# Side-chain fit in a minibinder for ribosomal protein uL11

The target was bacterial uL11, a protein of the large ribosomal subunit.

Target sequence: MAKKVRRVLTLQIKAGTANPAPPVGTALGPQGINIMDFCKAYNEQTKGMDGIVPARITVFEDRSFTFVLKTPPVSDLLRRAAGIPKGSSKNKVQPAGSVSSAQVRQIAEQKLPDLNTTDLAQAMKIVEGSARSMGIEVK

Starting sequence of the 80-residue minibinder: PRPLTESEKKKLIEKLESSKRKDSYYIAFDLNDLLYKITGLSRNSDDYIPYSNGLAEIYYRYGKDLKEFKRKIREFLLSQ

Here is the predicted structure of the unmutated complex.
């Protein structure tokens, strides 16, 4: 590593929709990095993707940056698996969707690289906990 | 930061005014790319970032109204 890291931050951005407005501009502006360059790079790398694709951004002391894409949040993956429409905000009151144990496993496997565990069983418990929190039944 | 030359301002304003884009987002990014091309400044430098982030702020504040966005960008460029 030749460059000194100043800060690491993670932003939740809908794939292909990064722009200088909050929260992107307000998070990156104080860091003094080129906001528009980040937005362009993120949107190019997430072209054709769907849903939230988080970016972990490393800011260096020389105002340069790098970033890596992370897997979508568990809640977004569960919503899609349960067939809940995008933009629905009141899922706890609405009829709960359901996911199968196989779908829970698939989501856990997809998220495993981004979780603080290497144990699939632990990852599945995290996904199941999120589903219950959202009112989604695990069958 | 390095002042923009009159030639640089003219090129940026011509790009702004001749743009066929209907979405301010793409106009802002077109101008950012042109700024880099005509100035030759490092995109991570103190001489470049204030101009680029100035374009970004105007897009953030005014970008939903293409007419107002273009007016604000013109004012910004002429003040440099």
């Amino acid at each position: 590593m030749a460059k000194k890291v100043r800060r690491v931050l993670t932003l939740q951005i809908k794939a292909g929709t990064a722009n200088p407005a909050p929260p992107v501009g307000t998070a990156l502006g104080p860091q003094g990095i080129n906001i528009m360059d980040f937005c362009k790079a993120y949107n190019e790398q997430t072209k054709g993707m769907d849903g939230i694709v988080p970016a972990r951004i490393t800011v260096f002391e020389d105002r340069s940056f790098t970033f890596v894409l992370k897997t979508p949040p568990v809640s977004d993956l569960l919503r899609r698996a349960a067939g809940i429409p995008k933009g629905s905000s009141k899922n706890k009151v609405q009829p709960a969707g359901s996911v199968s144990s196989a779908q829970v496993r698939q989501i856990a496997e997809q998220k495993l690289p981004d979780l603080n565990t290497t144990d699939l069983a632990q990852a599945m418990k995290i996904v199941e906990g999120s589903a219950r929190s959202m009112g989604i039944e695990v069958k | 930061p390095r002042p923009l030359t009159e030639s640089e301002k003219k090129k940026l304003i011509e790009k702004l005014e001749s743009s066929k884009r209907k979405d301010s987002y793409y106009i802002a990014f077109d101008l950012n790319d042109l700024l880099y091309k005509i100035t030759g400044l490092s995109r991570n430098s103190d001489d470049y970032i204030p101009y680029s982030n100035g374009l970004a702020e105007i897009y953030y504040r005014y970008g939903k109204d293409l007419k107002e966005f273009k007016r604000k960008i013109r004012e910004f460029l002429l003040s440099q």

The site on the target comprised a proline-rich loop (A18 to P22), a second loop running into a helix (G32 to N43), and a neighbouring patch around R63 and S64. The binder faced it with helices 2 and 3 and the loop between them. All structures and binding outcomes described here were computed, and none was measured.

Each candidate was made from the baseline, the best design up to that point, and compared with it. Substitutions were carried forward only when a candidate became the new baseline.

## 1. N32W and Y59M

In the starting binder, N32 on helix 2 lay against target M36, and Y59 on helix 3 rested on target N19 and P20. With N32W and Y59M, the modelled interaction got weaker. No reliable pose emerged. Tryptophan may have been too bulky beside target M36, but the two effects could not be separated.

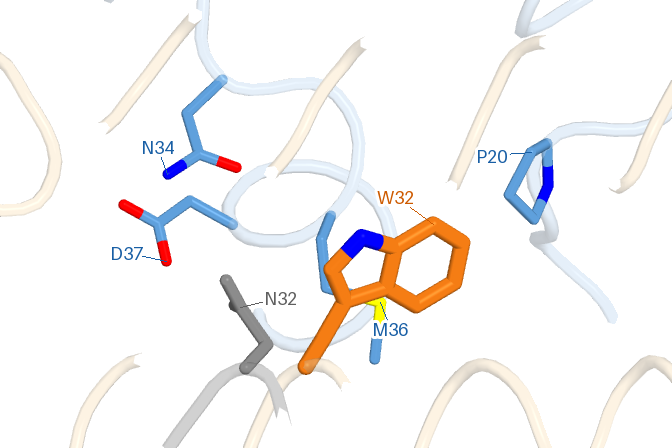
Binder N32W near target P20, N34, M36 and D37, with the old side chain gray, the new one orange and target residues blue. Each close-up shows one of several predicted models, with close polar atoms joined by dashes; the discussion ignores those that don't recur across predictions.

## 2. Y60A

Y60A removed a helix 3 ring that leaned on target A21 and P22. The substitution was predicted to boost binding greatly, and this candidate became the baseline. Alanine only grazed target P20 and A21. The tyrosine had probably crowded the proline-rich loop, which would have little freedom to bend away.

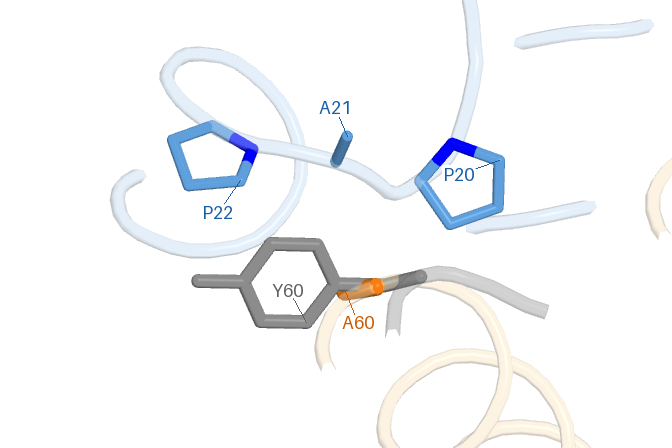
Binder Y60A beside target P20, A21 and P22.

## 3. D33Y and A60L

D33Y replaced a helix 2 aspartate that now only brushed target K40, while A60L enlarged the alanine near target P20 and A21. This was a far poorer predicted binder, and it could not be placed with confidence. Renewed crowding of the loop, loss of a negative charge near the lysine, or both may have been responsible.

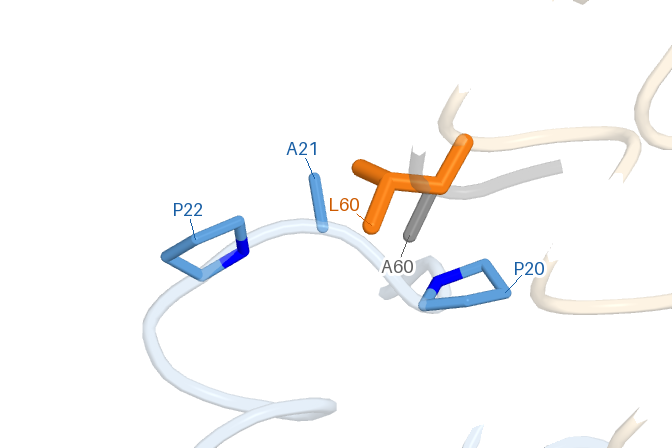
Binder A60L beside target P20, A21 and P22.

## 4. I49L and A60M

Binder I49, on helix 3, sat against target I33 and R63, and binder A60 skimmed target P20 and A21. Together, I49L and A60M were predicted to be very damaging. Leucine kept target R63 but exchanged I33 for N34, and methionine reached target P22. Either the altered branching or the added length could have disturbed the seating of the helix.

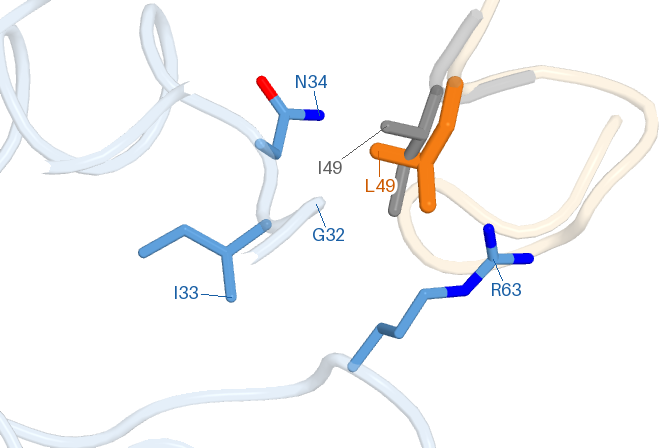
Binder I49L among target G32, I33, N34 and R63.

## 5. A56M

A56M lengthened a helix 3 residue nestled among target P20, I35 and M36. Predicted binding fell sharply, and no dependable pose remained. Methionine matched these neighbours in being nonpolar, so size was the likely problem: the space seemed to hold little more than a methyl group.

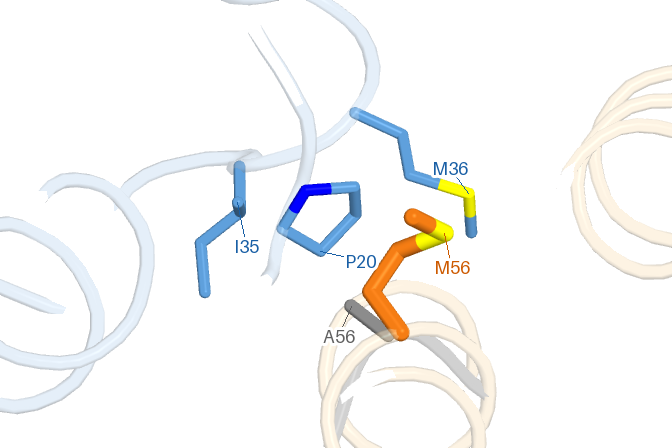
Binder A56M, laid onto the earlier design's pose, with target P20, I35 and M36.

## 6. Y25M and A60M

Y25M replaced a helix 2 ring lying on target N19, and A60M extended the alanine at the edge of target P20 and A21. The modelled interaction became much weaker. Binder M25 still met target N19, while M60 made only glancing contact with the loop. Binder N32 gained a hydrogen bond to target D37, but binder F29 and A56 lost their packing with target P20 and M36, respectively, suggesting a shifted fit.

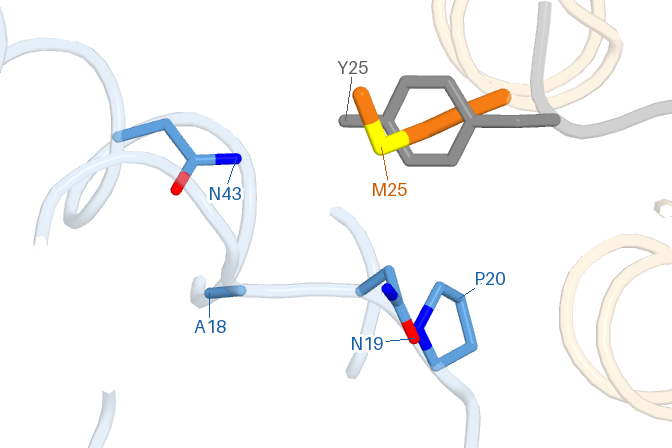
Binder Y25M near target A18, N19, P20 and N43.

## 7. E17D and A60Y

E17D shortened a helix 1 residue with no lasting target contact, and A60Y restored tyrosine where alanine lightly touched target P20 and A21. The pair was predicted to diminish binding severely. Binder D17 stayed off the interface, the ring again met target A21 and P22, and binder L55 lost contact with target M36. Given candidate 2, the tyrosine was the likelier cause.

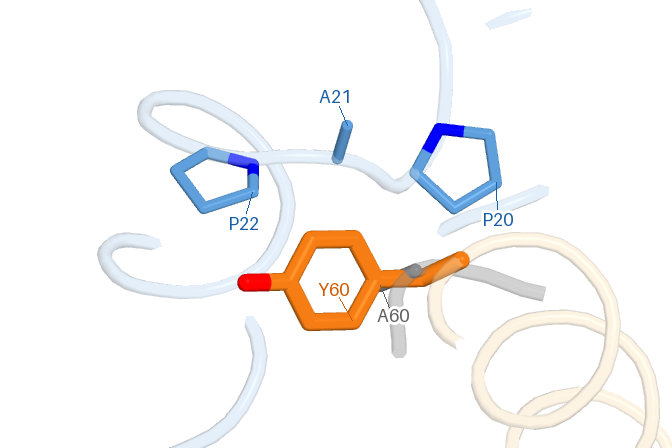
Binder A60Y beside target P20, A21 and P22.

## 8. F29Y and N53Q

Binder F29, on helix 2, covered target P20 and M36. Binder N53, on helix 3, hydrogen-bonded to the backbone of target I33 and I35 and lay against the latter. F29Y with N53Q gave a much poorer predicted binder, whose pose was uncertain. Backbone hydrogen bonds demand precise reach, which glutamine may have overshot, though the new hydroxyl could also have suited its nonpolar surroundings badly.

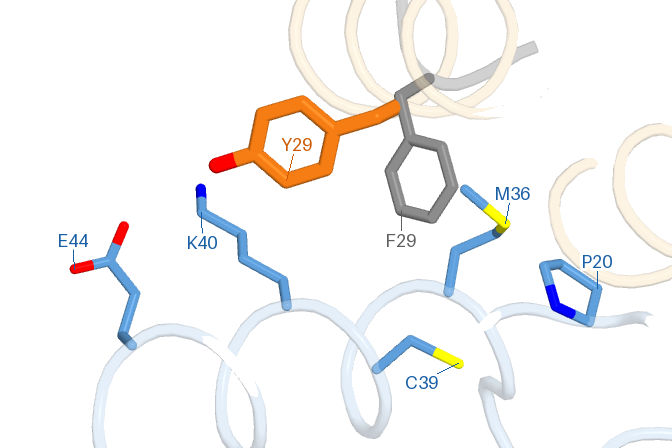
Binder F29Y with target P20, M36, C39, K40 and E44.

## 9. F29L

F29L put an aliphatic side chain in place of the ring that touched target P20 and M36. It was predicted to be tolerated, and the baseline stood. Leucine held on to target M36 while binder Y25 picked up target P20, so an aromatic ring appeared dispensable at position 29.

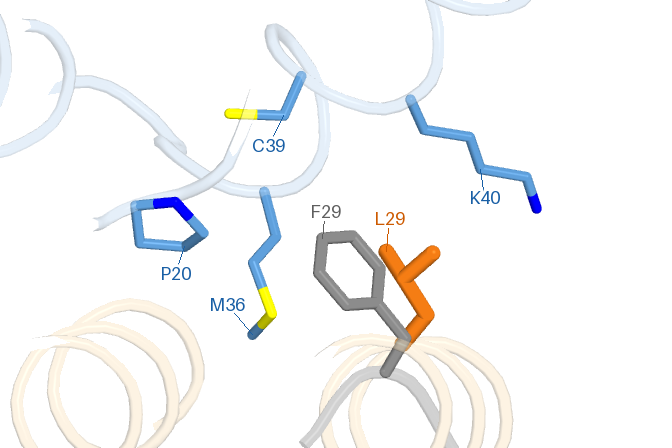
Binder F29L with target P20, M36, C39 and K40.

## 10. Y25L and Y48F

Binder Y25 rested on target N19, and Y48 on helix 3 scarcely reached target N34. Y25L and Y48F were jointly predicted to be advantageous, and both entered the baseline. Each new residue kept its predecessor's contact. Binder N32 gained a hydrogen bond to target D37, and binder F29 left target P20. Both shifts had also occurred in candidate 6, so the contacts did not readily explain the gain.

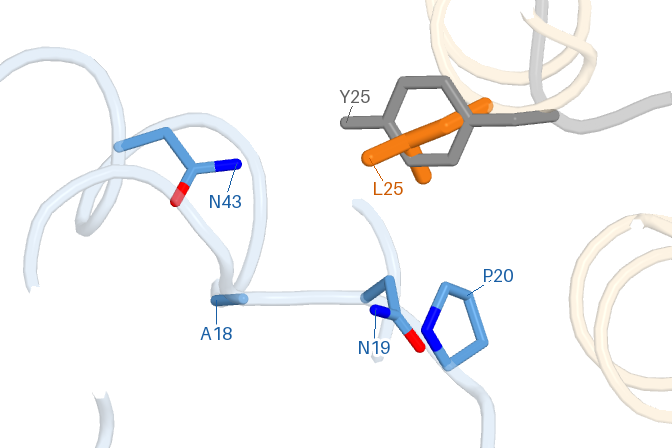
Binder Y25L near target A18, N19, P20 and N43.

## 11. Y26E

Y26E introduced a charge at a helix 2 position that had no persistent contact with the target. Predicted binding was essentially unchanged, and the substitution was not kept. Glutamate likewise stayed clear of the target, which probably explained the indifference, although neighbouring L25 gained contact with target P20.

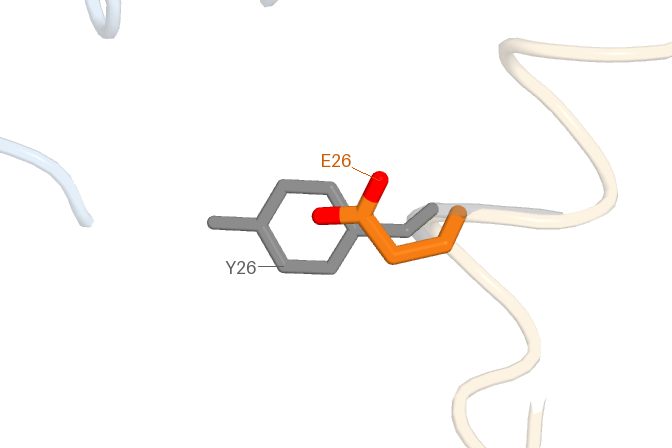
Binder Y26E, with no target residue close enough to be drawn.

## 12. A60I and L78E

A60I added a branched side chain where alanine grazed target P20 and A21, and L78E altered a helix 4 residue outside the interface. The modelled interaction weakened. Isoleucine pressed on those two loop residues, and binder D33 and N44 gained packing with target K40 and R63. However, binder I49 left target R63, and binder N53 lost its hydrogen bonds to the target backbone. Bulk may have levered helix 3 away, although an effect of L78E on the fold could not be excluded.

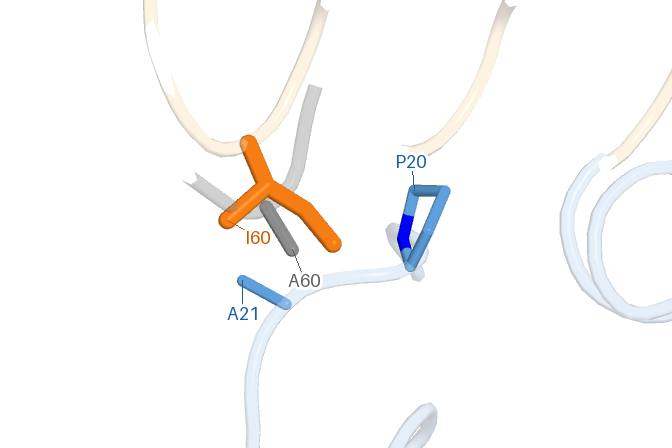
Binder A60I beside target P20 and A21.

## 13. Y59H and A60Q

Y59H and A60Q changed adjacent binder residues, the first lying on target N19 and P20, the second just reaching target P20 and A21. A large loss of binding was predicted. Histidine kept only faint contact with the tyrosine's partners, while glutamine settled against target A21. Crowding at position 60 was again plausible, but was not isolated.

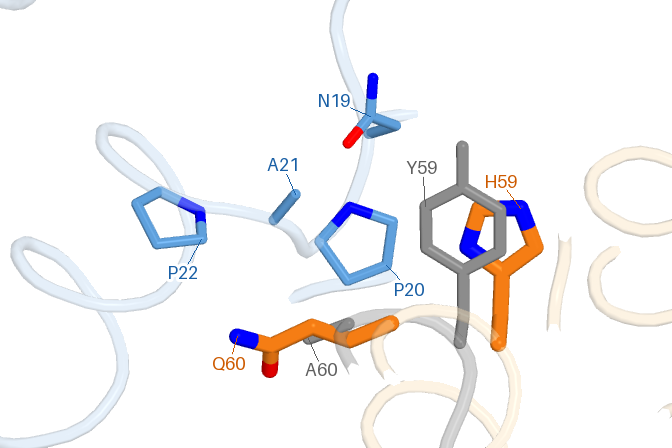
Binder Y59H and A60Q along target N19, P20, A21 and P22.

## 14. K67E

K67E reversed the charge of a helix 4 residue that did not steadily engage the target. The modelled interaction stayed about as strong, and the baseline was retained. Glutamate found no target partner either, suggesting that charge mattered little there.

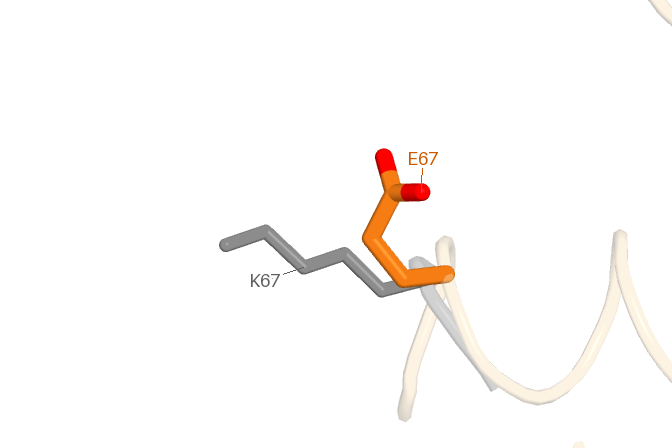
Binder K67E, with no target residue near enough to show.

## 15. L25F and D33P

Binder L25 touched target N19, and binder D33 formed a salt bridge with target K40. Combining L25F with D33P was predicted to be highly damaging. Phenylalanine met target N19 and P20, but proline made no stable contact. Binder F29, N32 and L55 also lost their respective links to target C39, D37 and M36. Proline lacks both the charge and a backbone amide hydrogen, and may have distorted helix 2.

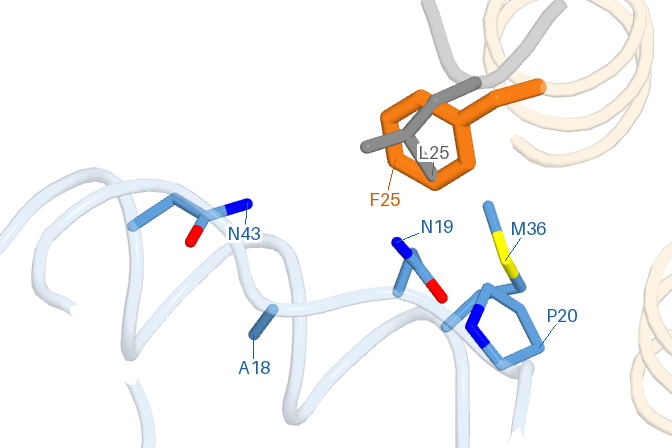
Binder L25F near target A18, N19, P20, M36 and N43.

## 16. Y59Q

Y59Q exchanged the ring on target N19 and P20 for a flexible amide. The candidate was a comparable predicted binder and was not adopted. Glutamine hardly reached those residues, but binder N44, I49 and A60 gained packing with target R63, G32 and P20, respectively, perhaps in compensation.

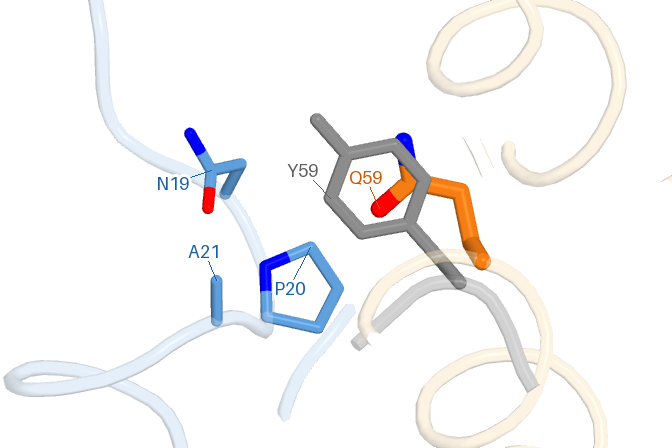
Binder Y59Q beside target N19, P20 and A21.

## 17. L25F and I49F

L25F and I49F placed rings where binder L25 met target N19 and binder I49 met target I33 and R63. Predicted binding dropped steeply, leaving no trustworthy pose. Position 25 had accommodated tyrosine earlier, so excess bulk at position 49 seemed the likelier fault.

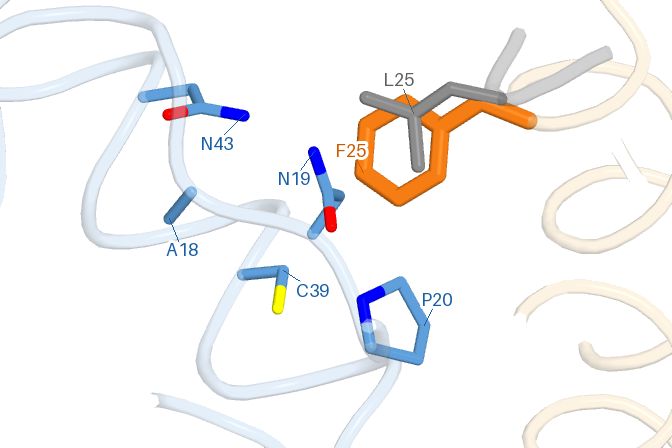
Binder L25F near target A18, N19, P20, C39 and N43.

## 18. N32V and L55I

Binder N32 and L55, on helices 2 and 3, both touched target M36, and the asparagine also hydrogen-bonded to target D37. With N32V and L55I the modelled interaction got stronger, giving a new baseline. Valine kept the methionine contact without the hydrogen bond, and isoleucine had no regular target contact. Binder I49 and A56 gained packing with target N34 and I35. A nonpolar neighbour may have suited the methionine better, but neither substitution was tested alone.

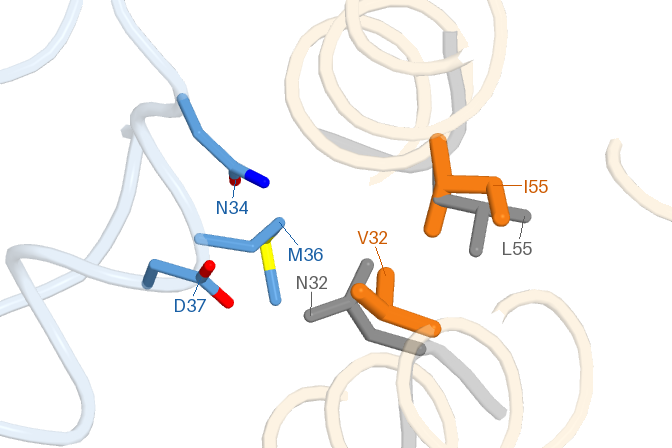
Binder N32V and L55I around target N34, M36 and D37.

## The final design and what the target favored

Candidate 18 was the best overall. It carried Y25L, N32V, Y48F, L55I and Y60A, had a confidently modelled interface, and was a far better predicted binder than the start.

Final sequence: PRPLTESEKKKLIEKLESSKRKDSLYIAFDLVDLLYKITGLSRNSDDFIPYSNGIAEIYARYGKDLKEFKRKIREFLLSQ

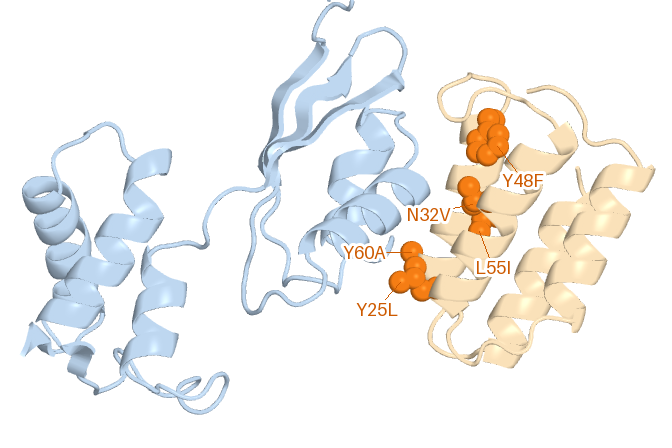
The final complex, with the target pale blue, the binder pale orange and side chains that differ from the start as orange spheres.

The predictions favored a nonpolar surround for target M36, supplied by binder A28, F29, V32 and A56, with leucine also acceptable at position 29. Binder I49 lay against target I33, N34 and R63. Binder L25 and Y59 met the proline-rich loop, and position 59 tolerated glutamine.

Polar contacts framed this core. Binder D33, R43 and D46 formed salt bridges with target K40, D37 and R63, respectively. Binder S52 and R43 hydrogen-bonded to target N34, and binder N53 to the backbone of target I33 and I35. None of these binder residues was varied alone, so their individual worth remained uncertain.

The clearest predicted preference was for alanine at binder positions 56 and 60: every candidate that enlarged either fared worse, even when it added contacts. Paired substitutions gave less direct grounds for avoiding tryptophan at 32, proline or tyrosine at 33, phenylalanine at 49 and glutamine at 53. Overall, the models favored small side chains at the tight spots on helix 3, nonpolar ones around the target's methionine, and complementary charges at the rim.